A valine on an exposed strand edge lies at the heart of this site on an SH3b domain-containing protein from Pseudomonadota, offering a binder both a backbone to pair with and a hydrophobic side chain to cover. Every structure and binding outcome described here is computed, not measured.

Target sequence: MKARAAFAILAALAAPALAAEFRTIGEAPAVLYDAPSVKSDRVFVASRFYPLEVLVKLDAWTKVRDANGEVAWVENRLLGDRRTVLVTVPLADVRATPSVQAPLVFEAYKQVLLEVLEAPASDWVKVRHRDGQQGFIRVAHVWGL

Starting minibinder, 83 residues: PPRRIQPQPGKLPLDPDGAGGSGEQVEEFQELKIELLALRDSVDPEDVRAIIRRLERLRRRTSSPRFRRRIRELIDELRRQFL

A model of the two together, with the target as the first chain:
């Protein structure tokens, strides 16, 4: 295993805090592979706009990690520019303003996909569901930021 | 009262374990998963029923109990979510 620091102590400490980079699947479902080749094994298919954490960028391929920690390779041409998040809690509240006391707009079950409308502020991020409803969700209740 | 939004399938495994299925049968199953995820945002129940019918035909041609069970599980999930 390549340690980023030559120290075993780095294994006991997180690497310096790096901003995670996320991309999404574009307009059509994408097949993901276990190596950067269409001749390698297919691991899973992801729906349009599905969020993925970027691990490694190559000229035509990107190595990614999904919300469950599964790693795979996707062709760069299949990635899009939309930002989205997945709900990670059993049932998340989406509220009219960024406050736990604000009225609920809707609730979202785990694995619901929401478009990010604005950069997160404090503990909240503004999101929109594909049905047109929008509001504020707790950052701690989503994955993909 | 506020709506509770249900998830749509966002990801499906394309496992190659082909437990008892032929390569052609495994490929057909994987293609049906891709087609399912390609359905538009406004899912027409008839489009889901069409995929279920193709899954049922595939299951009838498949002898492996494990593979038949995996197909059945997807069919059952589709019926619960969309029908």
């Amino acid at each position: 295993m390549k340690a980023r620091a030559a120290f075993a102590i780095l294994a006991a400490l997180a690497a310096p805090a790096l901003a995670a980079e996320f991309r999404t699947i574009g307009e059509a479902p994408a097949v993901l592979y276990d190596a950067p080749s269409v001749k390698s094994d297919r691991v899973f298919v992801a729906s349009r706009f599905y969020p993925l954490e970027v691990l490694v960028k190559l000229d035509a391929w990107t190595k990614v990690r999904d919300a469950n920690g599964e790693v795979a390779w996707v062709e760069n041409r299949l990635l899009g520019d939309r930002r989205t998040v997945l709900v990670t809690v059993p049932l998340a509240d989406v509220r009219a303003t960024p406050s736990v006391q604000a009225p609920l707009v809707f609730e979202a079950y785990k694995q619901v996909l929401l478009e990010v409308l604005e950069a997160p502020a404090s503990d909240w991020v503004k999101v929109r569901h594909r049905d047109g409803q929008q509001g504020f969700i707790r950052v701690a209740h989503v994955w993909g930021l | 009262p506020p709506r509770r939004i249900q998830p749509q399938p966002g990801k499906l495994p394309l496992d190659p374990d082909g437990a008892g299925g032929s390569g052609e049968q495994v490929e057909e199953f994987q293609e049906l998963k891709i087609e399912l995820l390609a359905l538009r945002d406004s899912v027409d129940p008839e489009d889901v029923r069409a995929i279920i019918r193709r899954l049922e035909r595939l299951r009838r041609r498949t002898s492996s109990p494990r593979f038949r069970r995996r197909i059945r599980e997807l069919i059952d999930e589709l019926r619960r979510q969309f029908l």

That valine is the target's Val45. The binder's short strand pairs with it through Leu12, while Leu14 in the next loop and Ile34 and Leu37 in the first helix gather around it. Binder Lys11 reaches the target's acidic Asp66 and Glu70, and the binder's N-terminal loop runs along a second target strand at Glu107 and Tyr109. Each step modifies the current lead, initially this starting design.

Step 1, Q6I with L14M, leaves predicted affinity about the same, and the lead stays. Both loop positions keep their roles: isoleucine rests on target Tyr109 as glutamine did, and methionine retains the backbone hydrogen bond to target Val43, shifting some packing there from Val31.

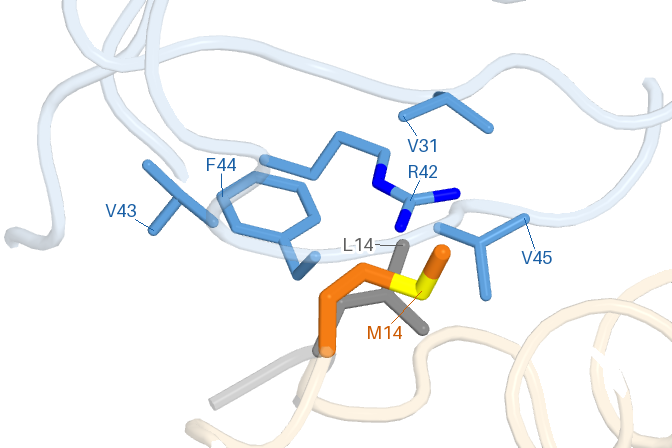
L14M beside target Val31 and Arg42 to Val45, with the old side chain gray, the new one orange and target residues blue. The close-ups each come from a single predicted structure, whose polar contacts are dashed; some don't hold up in repeat predictions, and the text doesn't count them.

Step 2 combines D15P, I34V and D41N and is predicted to weaken binding greatly. The shorter Val34 no longer reaches target Val31, which also loses binder Leu14. Neutral Asn41 trades salt bridges with target Arg48 and Arg130 for hydrogen bonds to Arg130, and the loop's Pro15 makes no lasting contact. Lost packing and lost charge pairing may both contribute.

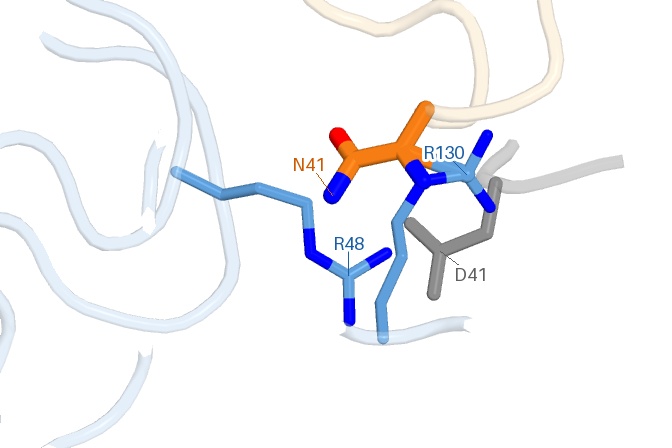
D41N with target Arg48 and Arg130.

In step 3, R4E, L14Y and E27D are strongly disfavored by the calculation. No reliable bound arrangement emerges, so only the old contacts offer clues. Binder Arg4 paired with target Glu107, which glutamate would probably repel. Tyrosine may crowd the space Leu14 filled, and aspartate shortens the helix's reach toward target Arg42.

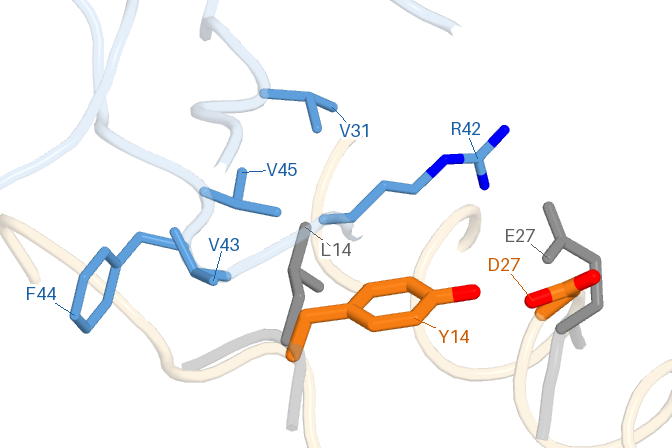
L14Y and E27D with target Val31 and Arg42 to Val45.

With I5M, L37F and D41W in step 4, predicted affinity is much lower. Met5 extends to target Ala108, Asp131 and Gln133, whereas Phe37 loses target Ala46. Trp41 spreads over target Arg48, Phe49, Leu113 and Arg130 but cannot form the aspartate's salt bridges. Touching more of the target apparently does not ensure a better fit.

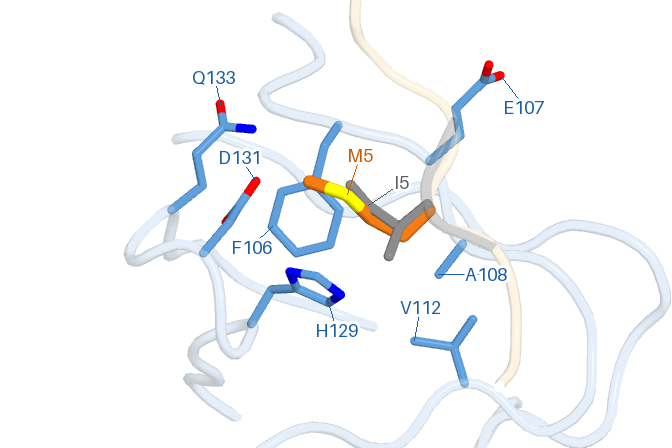
I5M among target Phe106, Ala108, Val112, His129, Asp131 and Gln133.

Step 5 introduces I5Y, L12Y and L14F, which are expected to reduce affinity sharply. Tyr5 hydrogen-bonds to target Asp131 and Gln133 but leaves Val112. Tyr12 and Phe14 preserve the backbone pairing, and Phe14 adds packing on target Val43. Lost hydrophobic contact at position 5 or ring bulk at 14 could be responsible.

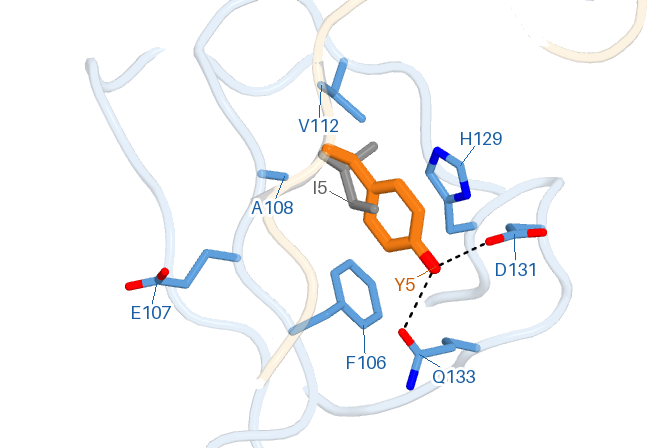
I5Y among target Phe106, Val112, His129, Asp131 and Gln133.

Step 6, with I5Q, D15N and D41I, is predicted to destabilize the complex. Gln5 keeps isoleucine's packing partners and adds hydrogen bonds to target His129, Asp131 and Gln133, which may not repay stripping water from its amide. Ile41 forfeits the salt bridges to target Arg48 and Arg130, and Asn15 stays peripheral. Target Arg42 switches from binder Glu27 to Glu31.

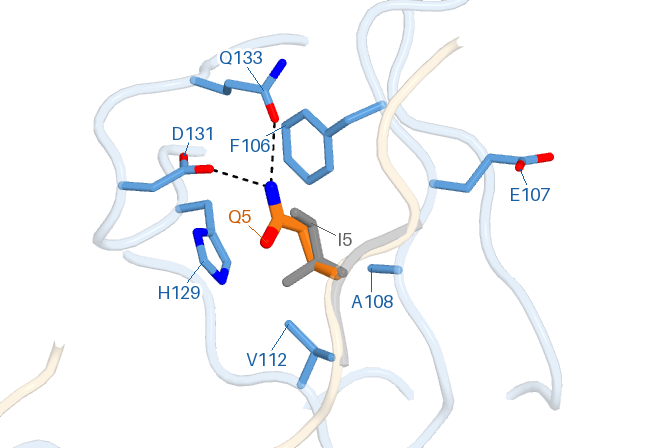
I5Q with target Phe106, Val112, His129, Asp131 and Gln133.

The calculation strongly disfavors step 7, made of R3M, Q6N and L37F. Met3 holds the backbone bond to target Glu107 but loses the salt bridge to Asp131, while Asn6 still lies against target Tyr109. Phe37 meets the same residues as leucine, so any cost of its rigid ring is not evident from the contacts.

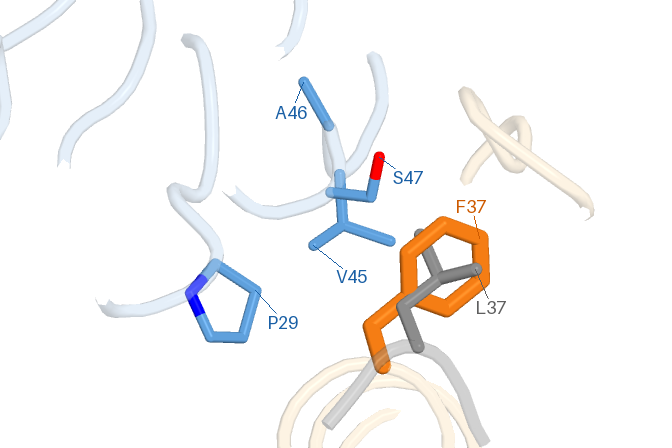
L37F against target Pro29, Val45, Ala46 and Ser47.

K11G, E27D and D41T, in step 8, give far lower predicted affinity. The binder cannot be placed with confidence. Its Lys11 had lain against target Phe44 and Tyr50 while pairing with Asp66 and Glu70; glycine can do neither and may loosen the strand. The other substitutions shorten or remove acids that paired with target arginines.

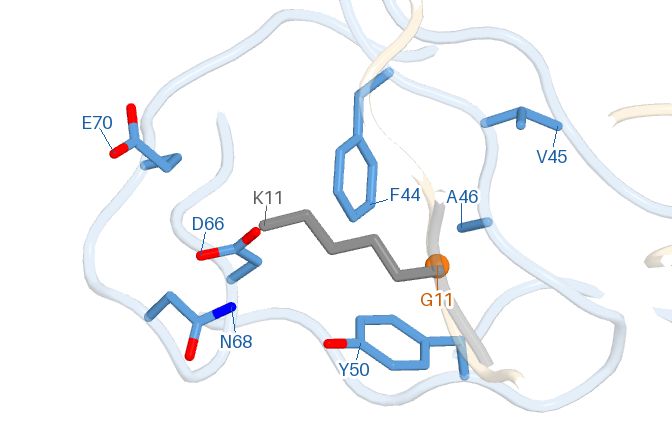
K11G with target Phe44, Tyr50, Asp66 and Glu70.

Step 9 pairs K11E with I34F and is predicted to destabilize the complex severely. The binding geometry is again uncertain. Glutamate at 11 would plausibly be repelled by target Asp66 and Glu70, and phenylalanine may be too large for the space between the helix and target Val31 and Val45.

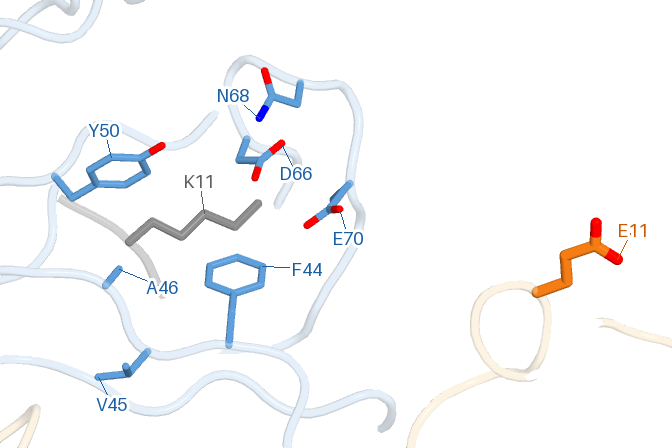
K11E laid onto the earlier design's pose, near target Phe44, Tyr50, Asp66 and Glu70.

In step 10, P9A, L14F and K33I are expected to reduce affinity substantially. Phe14 loses leucine's packing on target Val31 and Phe44, suggesting a poorer fit, although Ile33 gains contact with target Val45. Ala9, like proline, only grazes target Ser47. Binder Gln30 replaces Glu27 as a partner of target Arg42.

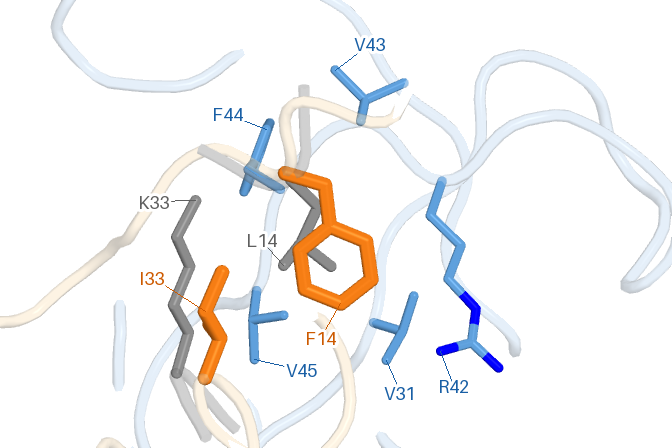
L14F and K33I with target Val31 and Arg42 to Val45.

Predicted affinity is much lower in step 11, with P2Q, L12M and I34V. Val34 again falls short of target Val31, while Met12 simply maintains the strand pairing. Gln2 exchanges proline's packing on target Leu104 for a backbone hydrogen bond to Gln133. The N-terminal loop seems to shift, since its Arg3 and Arg4 lose target Asp131 and Leu91, respectively.

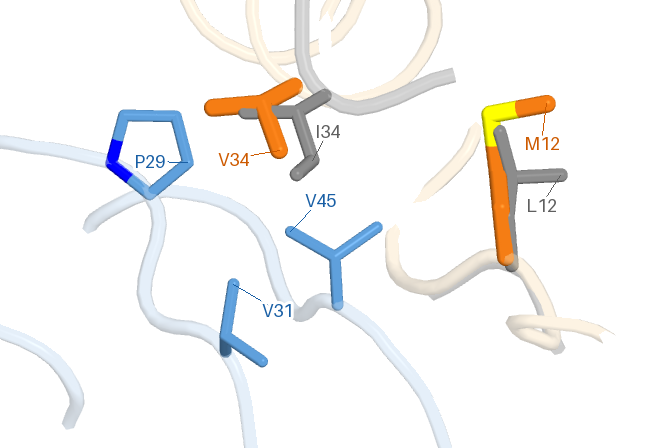
I34V and L12M with target Pro29, Val31 and Val45.

Step 12 pairs G10N with L12Y and is predicted to strengthen binding, making this the current lead. Asn10 keeps glycine's backbone bonds to target Ser47, and its side chain now lies against target Tyr50 and Leu113 and hydrogen-bonds to the backbone of Gln111. Tyr12 pairs with target Val45 as leucine did, and target Arg42 passes from binder Glu27 to Gln30. Filling vacant space at position 10 is a plausible explanation, though neither substitution is tested alone.

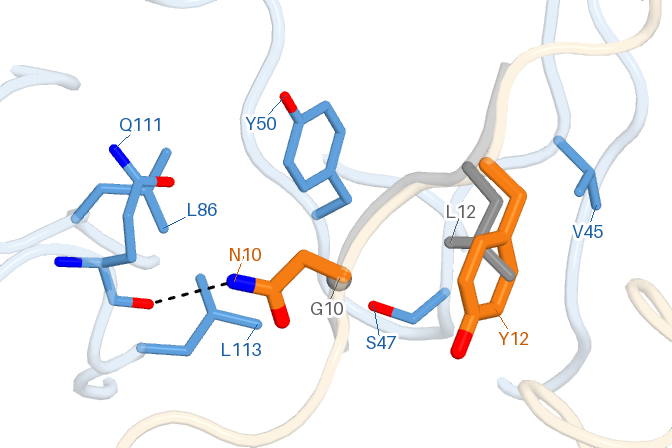
G10N and L12Y with target Val45, Ser47, Tyr50, Gln111 and Leu113.

With D15T, R40G and S42N in step 13, predicted affinity is higher, and all three loop substitutions join the current lead. Thr15 settles against target Val43, where aspartate had no stable contact. Gly40 removes a positive charge near target Arg48, probably easing repulsion, and Asn42 gives up a glancing contact with target Arg130. Binder Tyr12 and Leu14 also gain packing on target Val45 and Val43, respectively.

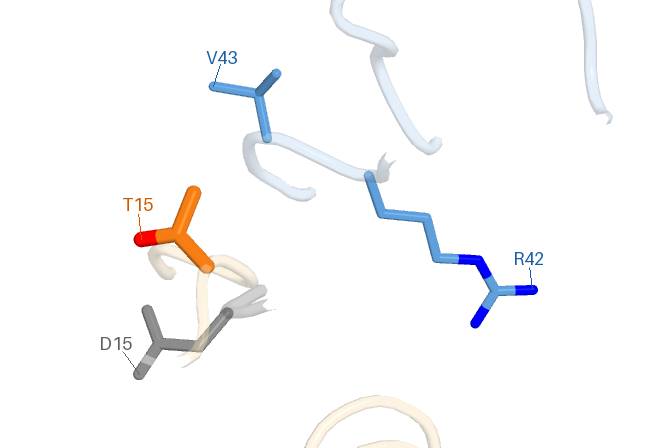
D15T beside target Arg42 and Val43.

Step 14, Y12F with Q30I, is disfavored by the calculation. Phe12 keeps tyrosine's contacts, but Ile30 in the helix cannot reproduce glutamine's hydrogen bond to target Arg42, which pairs with binder Glu27 instead. That loss may matter, as may the separation of binder Leu14 from target Val31 and of binder Thr15 from target Val43.

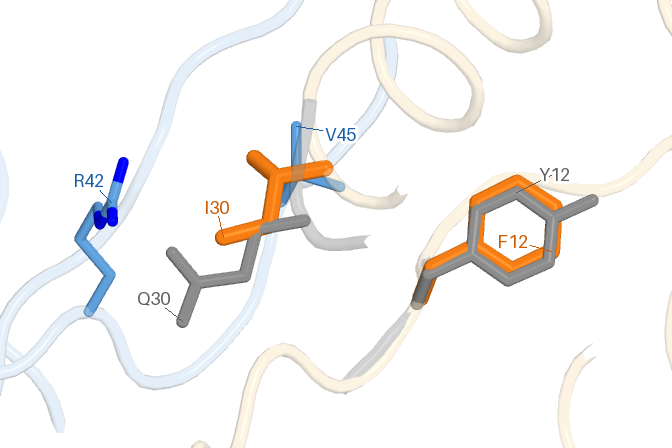
Y12F and Q30I with target Arg42 and Val45.

Step 15 repeats Y12F and Q30I, adds I34T, and is predicted to weaken binding greatly relative to the current lead. Thr34 touches target Pro29 in place of Val31 and Val45. Only I34T distinguishes this design from the previous one, so the larger drop points to position 34, probably because a small polar side chain covers those valines poorly.

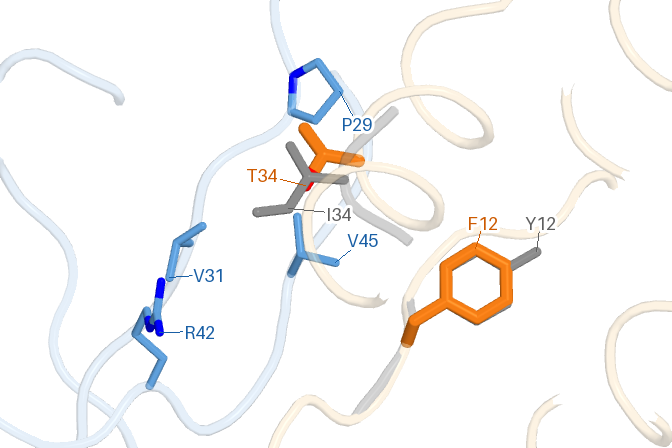
I34T and Y12F with target Pro29, Val31, Arg42 and Val45.

I5V, E31R and I34T, in step 16, are expected to reduce affinity sharply. Val5 keeps isoleucine's partners and adds target Ala108, but Thr34 only brushes the target. The lead's Glu31 forms a salt bridge from the helix to target Arg42, and reversing its charge abolishes that link. Binder Thr15 also slips off target Val43.

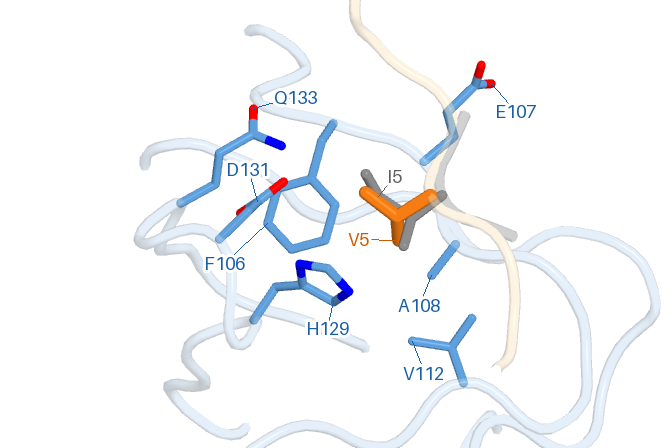
I5V among target Phe106, Ala108, Val112 and His129.

Step 17 combines E31Q, I34V and L37F and is predicted to destabilize the complex considerably. Neutral Gln31 loses the bridge to target Arg42. Val34 this time keeps target Val31 but misses Val45, suggesting that valine is too short to span both, and Phe37 loses target Ala46. Packing by binder Tyr12 and Thr15 disappears too.

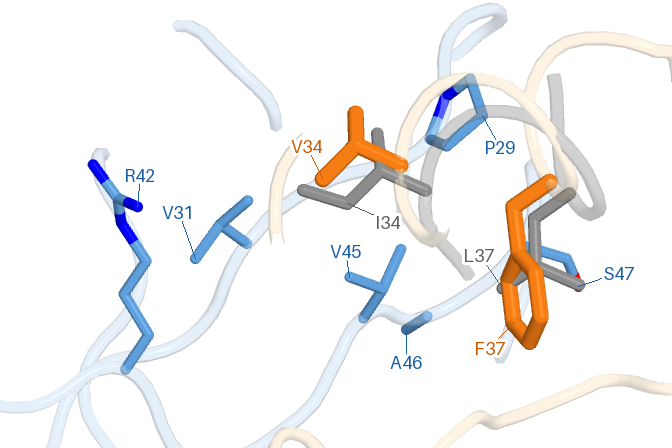
L37F and I34V with target Pro29, Val31 and Val45 to Ser47.

Predicted affinity is lower with P13W and K33L in step 18. On the binder's strand, Trp13 covers target Val43, Phe44 and Glu70, far more than proline reached, and Leu33 meets target Val45. However, binder Lys11 loses its bridge to target Glu70, perhaps displaced by the indole, and binder Gln8 and Tyr12 lose packing. New helix contacts apparently do not compensate.

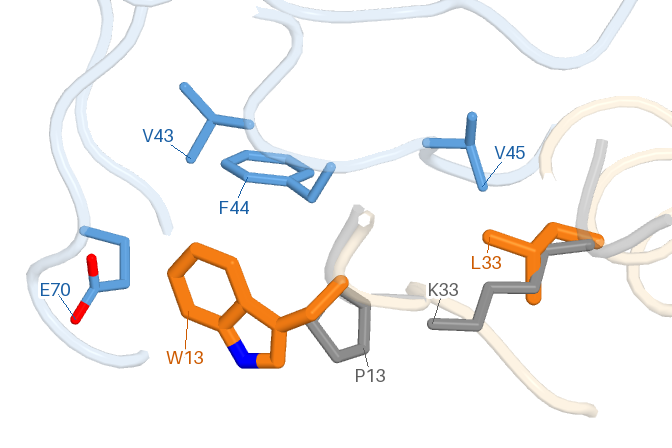
P13W and K33L with target Val43, Phe44, Val45 and Glu70.

Step 19, P13R with V43I, leaves predicted affinity essentially unchanged and is not carried forward. Arg13 forms a salt bridge with target Glu70, while binder position 43 remains off the interface. The new bridge may add little because binder Lys11 already pairs with that acid.

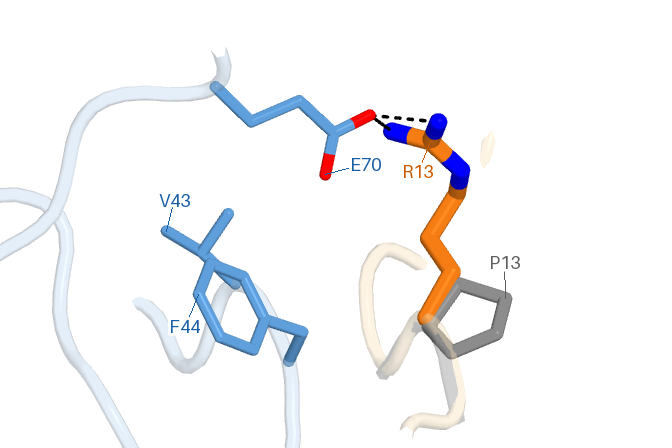
P13R with target Val43, Phe44 and Glu70.

The best design overall is the lead from step 13, carrying G10N, L12Y, D15T, R40G and S42N. Its predicted affinity is much higher than that of the start, and its interface is modelled with confidence.

Final sequence: PPRRIQPQPNKYPLTPDGAGGSGEQVEEFQELKIELLALGDNVDPEDVRAIIRRLERLRRRTSSPRFRRRIRELIDELRRQFL

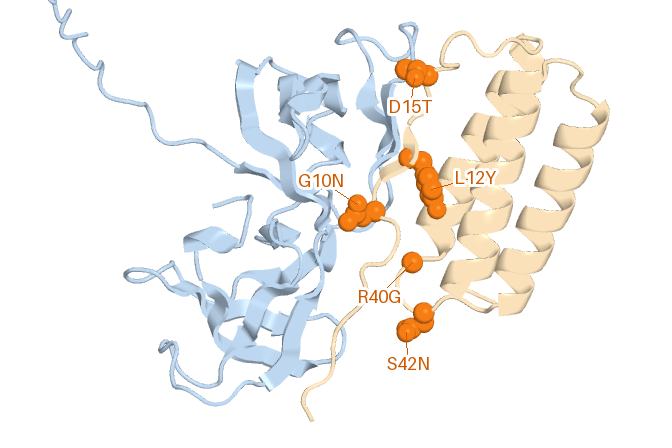
The final complex, with the target pale blue, the binder pale orange and side chains that differ from the start as orange spheres.

The predictions favor a binder that pairs its backbone with two target strands: positions 3 and 5 with Glu107 and Tyr109, and positions 12 and 14 with Val45 and Val43. Around this frame they favor medium-sized aliphatic side chains. The clearest case is binder Ile34, spanning target Val31 and Val45. Binder Ile5, Leu14 and Leu37 fit the same pattern, with methionine apparently tolerated at 14, although this evidence comes from combined substitutions.

Among polar contacts, the favored design has Lys11 facing target Asp66 and Glu70, Arg4 facing target Glu107, Gln30 and Glu31 facing target Arg42, and Asp41 beside target Arg130. Predicted gains come with asparagine at 10 plus tyrosine at 12, and with a set that places threonine at 15 and removes the positive charge near target Arg48. The calculations disfavor designs with aromatic rings at 5, 14 or 37, smaller or aromatic residues at 34, or lost or reversed charges at the salt bridges. Added contacts seem most useful when they leave the core packing intact.